Biochemist: How does a binder grip a surface where basic and acidic side chains crowd around small hydrophobic patches?

Structural biologist: It has to cover the nonpolar parts without stranding a charge. Here the target is a bacterial heme-binding protein and the binder a nanobody, numbered sequentially along the chain. All the structures are predictions, and the binding changes are computed from them, not measured.

Biochemist: These are the sequences.

Target: MKTKQVITLDDAKRVAAAARAEAAGNHWDVVIAIVDEGGHLKYFEREDAMIGSIEVAIAKAKSALLFRRPSKLWEDKVVAGNSGCLSMPGVLATEGGLPLIIGDDVVGAIGVSGVKSSEDGQVAAAGAKAL

Starting nanobody: QVQLVESGGGSVQAGGSLRLSCAASGSISNFNFMGWFRQAPGKEREGVAALNVDDGSTYYANSVKGRFTVSLDNAKNTVYLQMNSLKPEDTALYYCAAANYKILDRLSASLYSYWGQGTQVTVSA

Backbone model:
């Protein structure tokens, strides 16, 4: 049997606060979603981001968790003409999702949506760094 | 926005040494991982070495373990690759790469977002 670390609500709040600060510093309206190690929603916030970003942010987080990789990886493959990844269940091929990693363990994921995908990614990276 | 510029490439005889440098235009502290990759003619780009910017952990391809060392100089905003005991099969275009997020497959080129233009290393028999 192996032991693993799991994120707490306080961990998720710390990650979200850093992501929110990055978005606020750029005057970006975003949804921030964090999922636990099982892919279940742990934390969610949205002020004035468009409602279409709600499920996108959650899906970006779940994609990053499922594949243990940034959702940007799939975006880059599509841009390069390798669109077969779009058929894989759970892929969200747009930047803004990052796994939350401690050592060699994926302990959760963050997803951000509301502005350009690269800007969503910038916000997600600021959050992930605060873990 | 962030630019990575490699230098230090050149020609050397087998058994020799070279030190590659990668200068970043932005602060290296904004990255989580930096790595060195190489591509020989007709081959896929392959990971050589990587460094976790936050804790200093290093990762190496089996083909270079014990011969190559990756290191970071925060004061100079520069990552180095010290290459010792060079072999002809080390001949390649060497690239510096970075990511502003953590990576599990640290030598996988597809997971790095920022890339330099490369510097040529040629090792003659």
């Amino acid at each position: 049997m192996k032991t693993k670390q799991v994120i707490t609500l306080d961990d998720a709040k710390r990650v979200a606060a850093a992501a929110r600060a990055e978005a606020a510093g750029n005057h970006w309206d975003v949804v921030i979603a964090i999922v636990d190690e099982g892919g279940h929603l742990k934390y969610f916030e949205r002020e004035d981001a468009m409602i279409g970003s709600i499920e996108v942010a959650i899906a970006k987080a779940k994609s990053a968790l499922l594949f243990r990789r940034p959702s940007k990886l799939w975006e880059d493959k599509v841009v390069a003409g390798n669109s077969g990844c779009l058929s894989m269940p759970g892929v969200l091929a747009t930047e803004g999702g990052l796994p939350l990693i401690i050592g060699d363990d994926v302990v959760g994921a963050i997803g951000v949506s509301g502005v350009k995908s690269s800007e969503d990614g910038q916000v997600a990276a600021a959050g992930a760094k605060a873990l | 926005q962030v630019q990575l510029v490699e230098s230090g490439g050149g020609s050397v005889q087998a058994g020799g040494s070279l030190r590659l440098s990668c200068a970043a235009s932005g602060s290296i502290s904004n990255f989580n991982f930096m790595g060195w990759f190489r591509q020989a003619p007709g081959k896929e780009r392959e990971g050589v070495a990587a460094l976790n910017v936050d804790d200093g952990s290093t990762y190496y391809a089996n083909s270079v373990k014990g011969r190559f060392t990756v290191s970071l100089d925060n004061a100079k905003n520069t990552v180095y690759l010290q290459m010792n005991s060079l072999k002809p099969e080390d001949t390649a275009l060497y690239y510096c790469a970075a990511a502003n997020y953590k990576i599990l497959d640290r030598l996988s080129a597809s997971l790095y977002s920022y890339w330099g233009q490369g510097t040529q290393v040629t090792v003659s028999a």

What does Asp105Glu + Ser110Glu do in the nanobody's CDR3?

Structural biologist: Predicted affinity increases. Glu105 keeps the salt bridge to target Arg69. Ser110 only grazed target Leu73, whereas Glu110 lies against it and pairs with Lys77. That new pair plausibly helps, though the replacements come together. This becomes the best design so far.

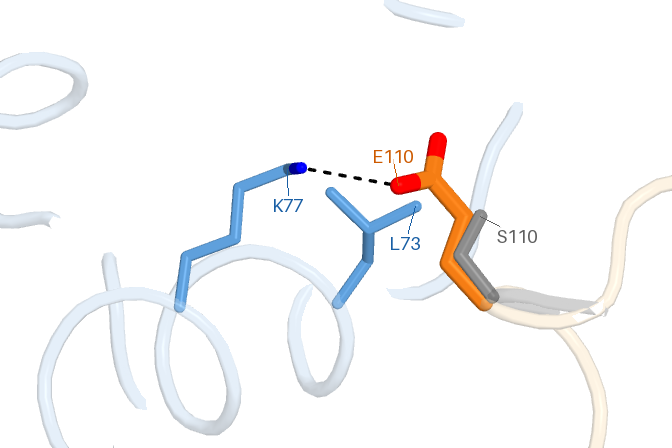
Ser110Glu beside target Leu73 and Lys77, with the old side chain gray, the new one orange and target residues blue. The close-ups each come from a single predicted structure, whose polar contacts are dashed; the text goes by what most predictions agree on, which may be fewer bonds.

Biochemist: And Leu104Phe + Glu110Asp on top of that?

Structural biologist: It scores far below, and the model cannot place it reliably. Leu104 nestled among target Arg68, Ile101, Asp104 and Val106. A ring may fit poorly there, or the shorter aspartate may miss Lys77.

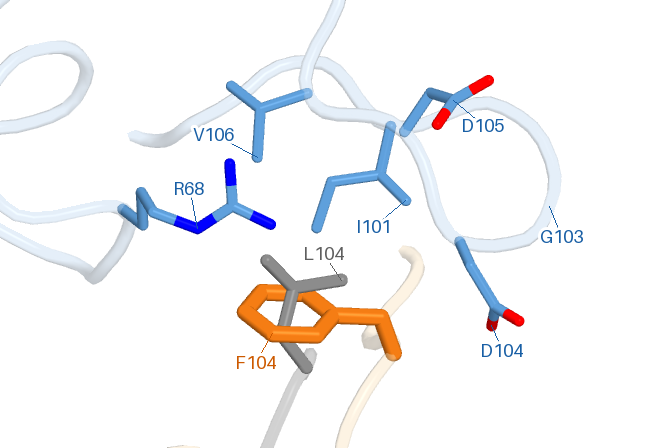
Leu104Phe with target Arg68, Ile101 and Gly103 through Val106.

Biochemist: What about Leu104Arg alone?

Structural biologist: Predicted binding is sharply reduced, with no dependable structure. I infer that a long, positive side chain suits this partly hydrophobic niche beside target Arg68 poorly, despite the nearby Asp104.

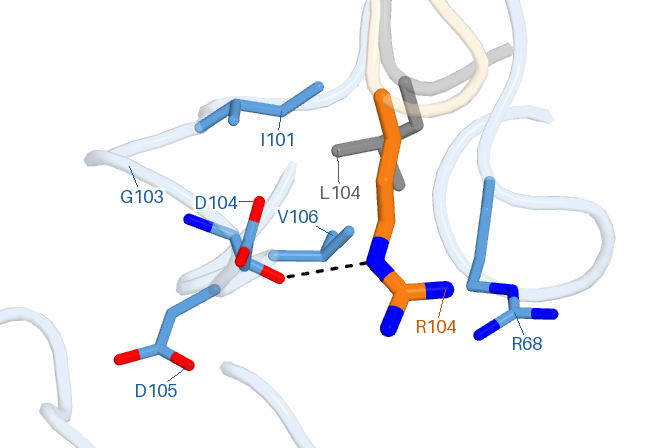
Leu104Arg with target Arg68, Ile101 and Gly103 through Val106.

Biochemist: How does Arg106Leu + Leu111Pro fare?

Structural biologist: It is much less likely to bind, by the model, and its placement is uncertain. Arg106 bonded to target Asp104 and the Gly103 backbone, which a leucine side chain cannot do. Leu111 covered target Leu73, and proline might also distort the loop.

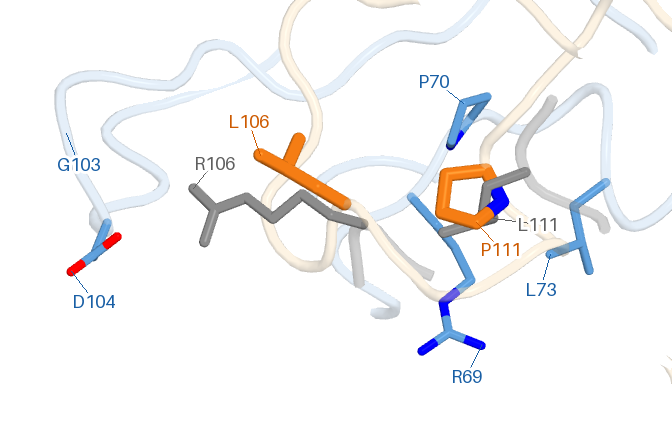
Arg106Leu + Leu111Pro with target Arg69, Pro70, Leu73, Gly103 and Asp104.

Biochemist: And Arg106Gln by itself?

Structural biologist: Predicted binding is essentially unchanged. Glutamine makes no lasting target contact, and binder Leu104 loses touch with Val106. Arginine's bonds apparently add little net benefit, perhaps because water competes for them. Arg106 stays.

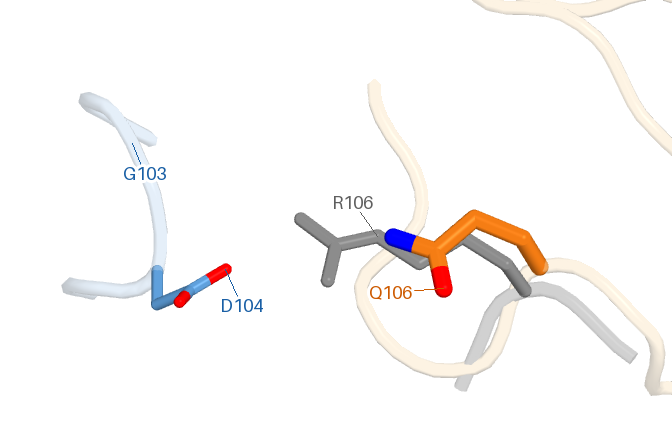
Arg106Gln near target Gly103 and Asp104.

Biochemist: What happens with Ile103Leu + Leu111Asn?

Structural biologist: The pair is predicted to impair binding severely. Either residue at 103 only brushes target Ile101. Polar Asn111 abandons target Leu73 and merely skims Arg69 and Pro70, so lost hydrophobic contact is my suspect.

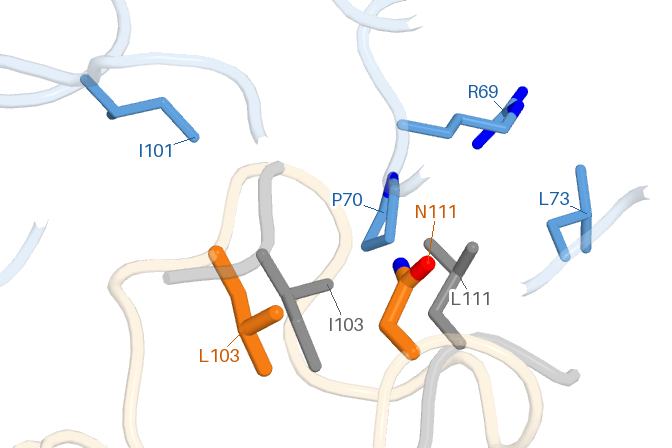
Ile103Leu + Leu111Asn with target Arg69, Pro70, Leu73 and Ile101.

Biochemist: Take Ser29Gln, in CDR1, + Ile103Asp.

Structural biologist: Predicted affinity decreases steeply. Residue 29 keeps its backbone hydrogen bond to target Lys129. Asp103 meets Pro70 and pairs with Arg69, but binder Glu105 loses that arginine, and Lys102 loses its bond to the target's Ile101 backbone. The acids may compete, although gains by binder Asp54 and Tyr101 make the size of the drop hard to explain.

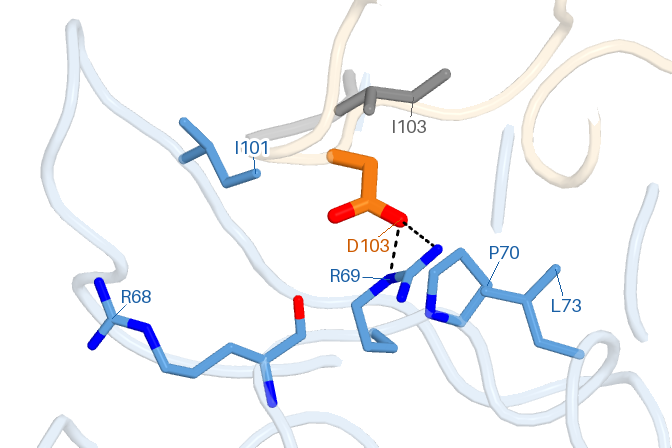
Ile103Asp with target Arg68, Arg69, Pro70, Leu73 and Ile101.

Biochemist: And Asn100Lys + Ile103Leu?

Structural biologist: This mutant scores above the best design so far and takes its place. Asn100 hardly reached target Ala125, while Lys100 forms a salt bridge with Glu95, and Leu103 now rests on Pro70. Binder Tyr101 adds contact with Lys72 and a hydrogen bond to Glu95, and Asp54 pairs with Lys129. Ser29's bond and Leu104's contact with Val106 lapse. Neither replacement can take sole credit.

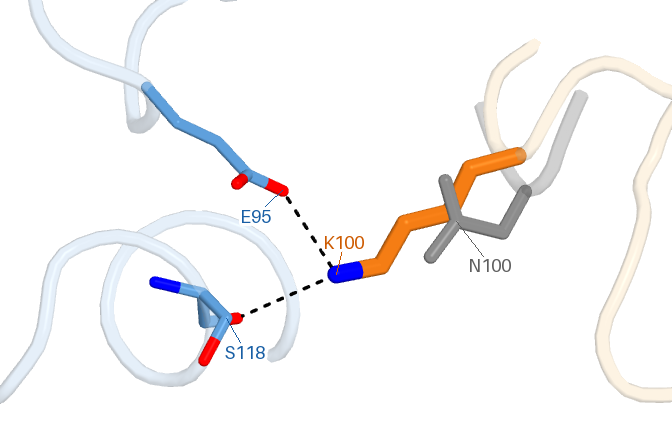
Asn100Lys near target Glu95 and Ser118, with the old binder laid onto the new pose.

Biochemist: What does Leu104Thr do from there?

Structural biologist: Predicted binding is reduced. Threonine keeps target Ile101 but lets go of Arg68 and Asp104, and binder Leu103 leaves Pro70. Glu110 gains a salt bridge to Arg69, which apparently cannot offset an underfilled niche.

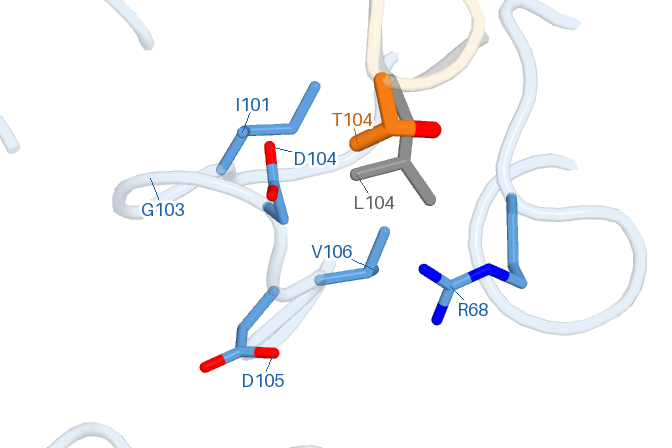
Leu104Thr with target Arg68, Ile101 and Gly103 through Val106.

Biochemist: How about Asp54Glu, in CDR2, + Tyr101Trp?

Structural biologist: By the model, it is far less likely to bind. Glu54 loses the salt bridge to target Lys129. Tryptophan retains Pro70, Lys72 and Leu98, but gives up Gly121, Ala125 and tyrosine's hydrogen bond to Glu95. Binder Leu103 and Ser113 also lose contacts. Either larger residue could be disturbing the fit.

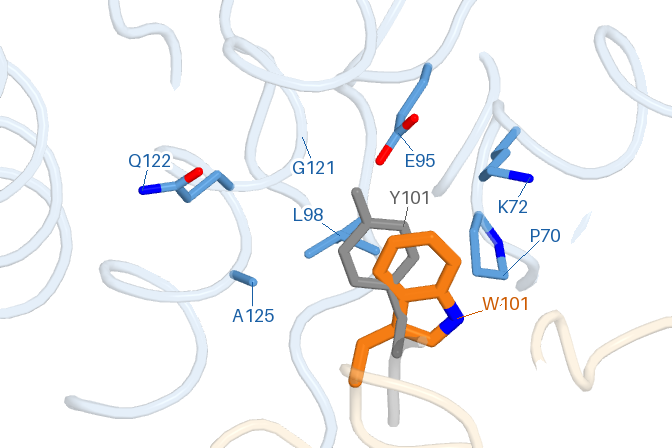
Tyr101Trp with target Pro70, Lys72, Glu95, Leu98, Gly121, Gln122 and Ala125.

Biochemist: And Leu104Phe + Leu111Gly?

Structural biologist: Predicted affinity decreases greatly, and no trustworthy arrangement emerges. Glycine removes the side chain that lay across target Arg69 and Leu73, while phenylalanine may crowd the niche by Ile101. Their effects can't be separated.

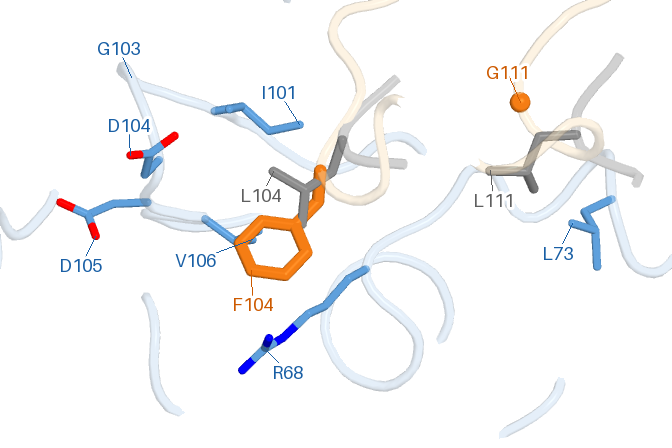
Leu104Phe + Leu111Gly with target Arg68, Leu73, Ile101 and Gly103 through Val106.

Biochemist: What comes of Leu104Lys + Glu105Tyr?

Structural biologist: It scores well below the best design so far. Lys104 touches target Arg68 and Val106 and bonds to the Asp104 backbone, but leaves Ile101. Tyr105 leans on Arg68 and Arg69 without glutamate's salt bridge, and binder Ser113 loses its bond to Asp76. The new contacts seem poor compensation.

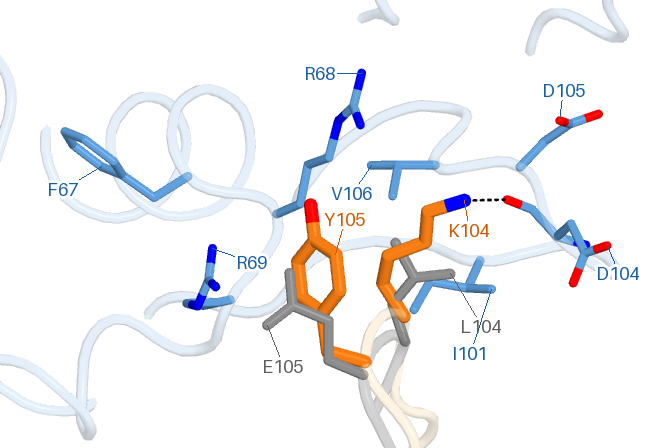
Leu104Lys + Glu105Tyr with target Phe67 through Arg69, Ile101 and Asp104 through Val106.

Biochemist: And Leu104Gln + Ser113Leu?

Structural biologist: Predicted binding is heavily reduced, and the complex is too uncertain to read. A polar amide replaces the leucine against target Ile101, and a hydrocarbon replaces the hydroxyl bonded to Asp76. Either mismatch could be responsible.

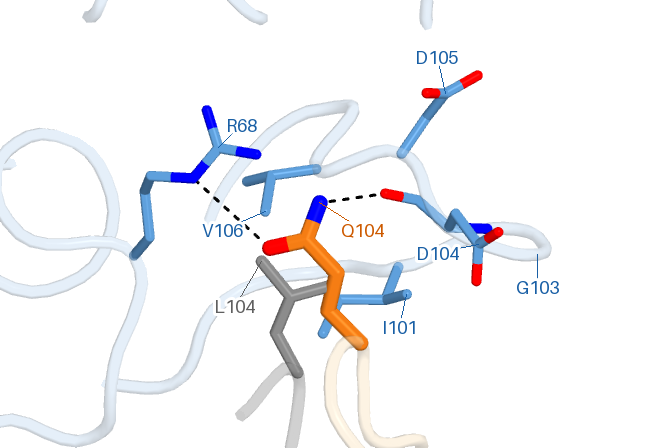
Leu104Gln with target Arg68, Ile101 and Gly103 through Val106.

Biochemist: What about Glu110Tyr?

Structural biologist: It is predicted to impair binding. Tyrosine spreads over target Leu73, Trp74 and Lys77, with a backbone hydrogen bond to the last, but the salt bridge goes. Binder Lys100 gains contact with Lys72, while Lys102 loses its bond to Ile101 and Leu103 leaves Pro70. Charge seems more useful here than breadth.

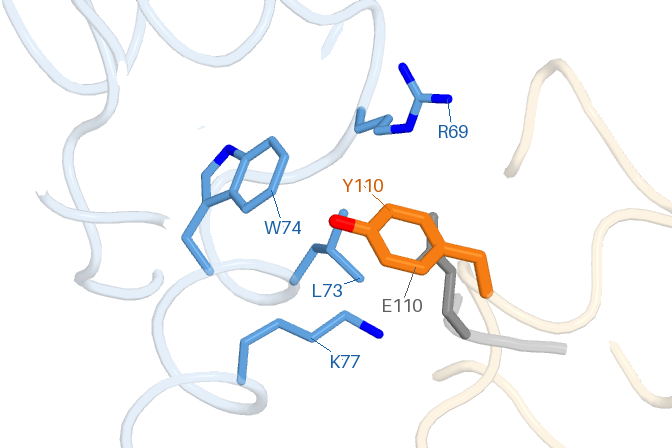
Glu110Tyr with target Arg69, Leu73, Trp74 and Lys77.

Biochemist: How does Leu104His + Glu105Tyr compare?

Structural biologist: Predicted affinity decreases markedly. Histidine meets target Arg68 and Val106 but misses Ile101 and Asp104, and Tyr105 again forfeits the charge pairing with Arg69. The salt bridges of binder Asp54 and Lys100 vanish too, suggesting a wider shift.

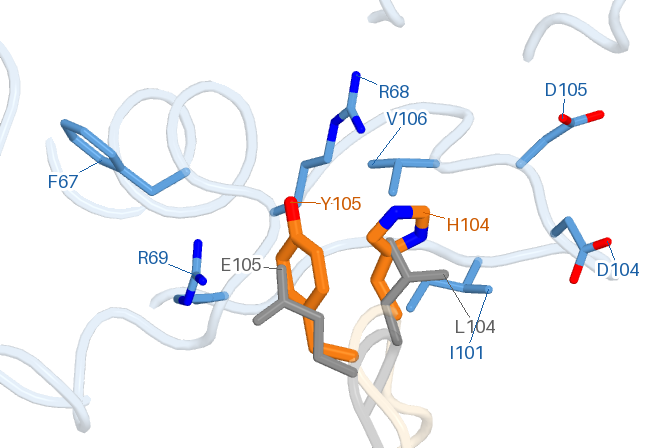
Leu104His + Glu105Tyr with target Phe67 through Arg69, Ile101 and Asp104 through Val106.

Biochemist: And Leu111Phe + Ser113Arg?

Structural biologist: The model rates it far less likely to bind and settles on no clear structure. Phenylalanine may be too bulky for leucine's seat on target Arg69 and Leu73. Arginine could pair with Asp76, serine's partner, but might be repelled by Lys72.

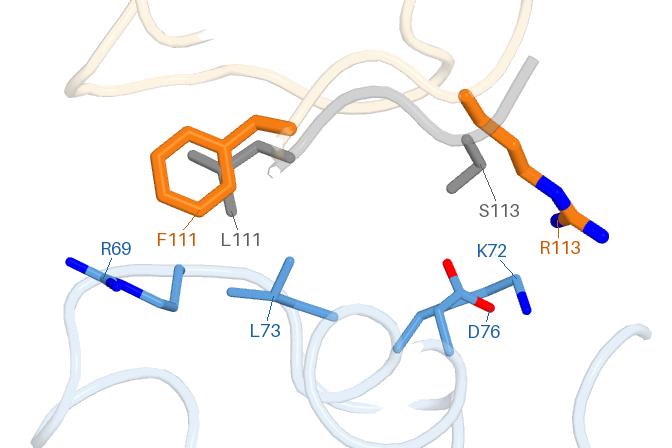
Leu111Phe + Ser113Arg with target Arg69, Lys72, Leu73 and Asp76.

Biochemist: What does Ser113Asp do?

Structural biologist: Predicted binding is improved, and the replacement is kept. Aspartate trades the hydrogen bond to target Asp76 for a salt bridge with Lys72, which binder Tyr101 stops touching. That attraction apparently outweighs sitting close to Asp76's like charge.

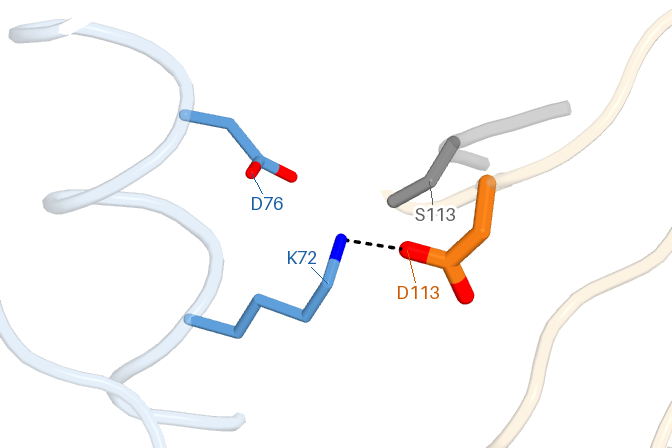
Ser113Asp with target Lys72 and Asp76.

Biochemist: Which design comes out best overall?

Structural biologist: The one carrying Asn100Lys + Ile103Leu + Asp105Glu + Ser110Glu + Ser113Asp. It scores far above the start, with a confidently predicted interface.

Its sequence is: QVQLVESGGGSVQAGGSLRLSCAASGSISNFNFMGWFRQAPGKEREGVAALNVDDGSTYYANSVKGRFTVSLDNAKNTVYLQMNSLKPEDTALYYCAAAKYKLLERLSAELYDYWGQGTQVTVSA

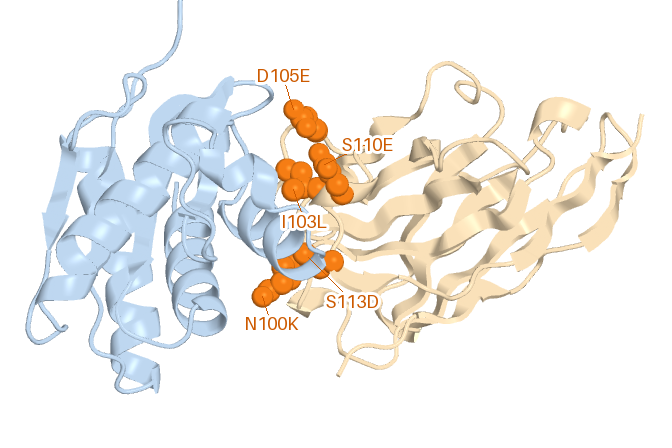
The whole final complex, with the target pale blue, the binder pale orange and side chains that differ from the start as orange spheres.

Biochemist: So what does this target want from a binder?

Structural biologist: The predictions favor a hydrophobic CDR3 center ringed by matched charges. That means binder Leu104 against target Ile101 and Arg68, Leu111 across Arg69 and Leu73, Leu103 on Pro70, and Tyr101 over Pro70 and Leu98, bonded to Glu95. Around them, acids at binder 54, 105, 110 and 113 meet target Lys129, Arg69, Lys77 and Lys72 respectively. Binder Lys100 pairs with Glu95, and Lys102 bonds to the target's Ile101 backbone, while position 106 tolerates glutamine.

The predictions argue against exchanging the acids at 105 and 110 for tyrosine, or adding one at 103. They also disfavor every mutant that replaces Leu104 or Leu111, although only arginine and threonine at 104 are seen in isolation. Much of this advice rests on paired replacements, so it is firmest for those two changes and for the acids at 110 and 113.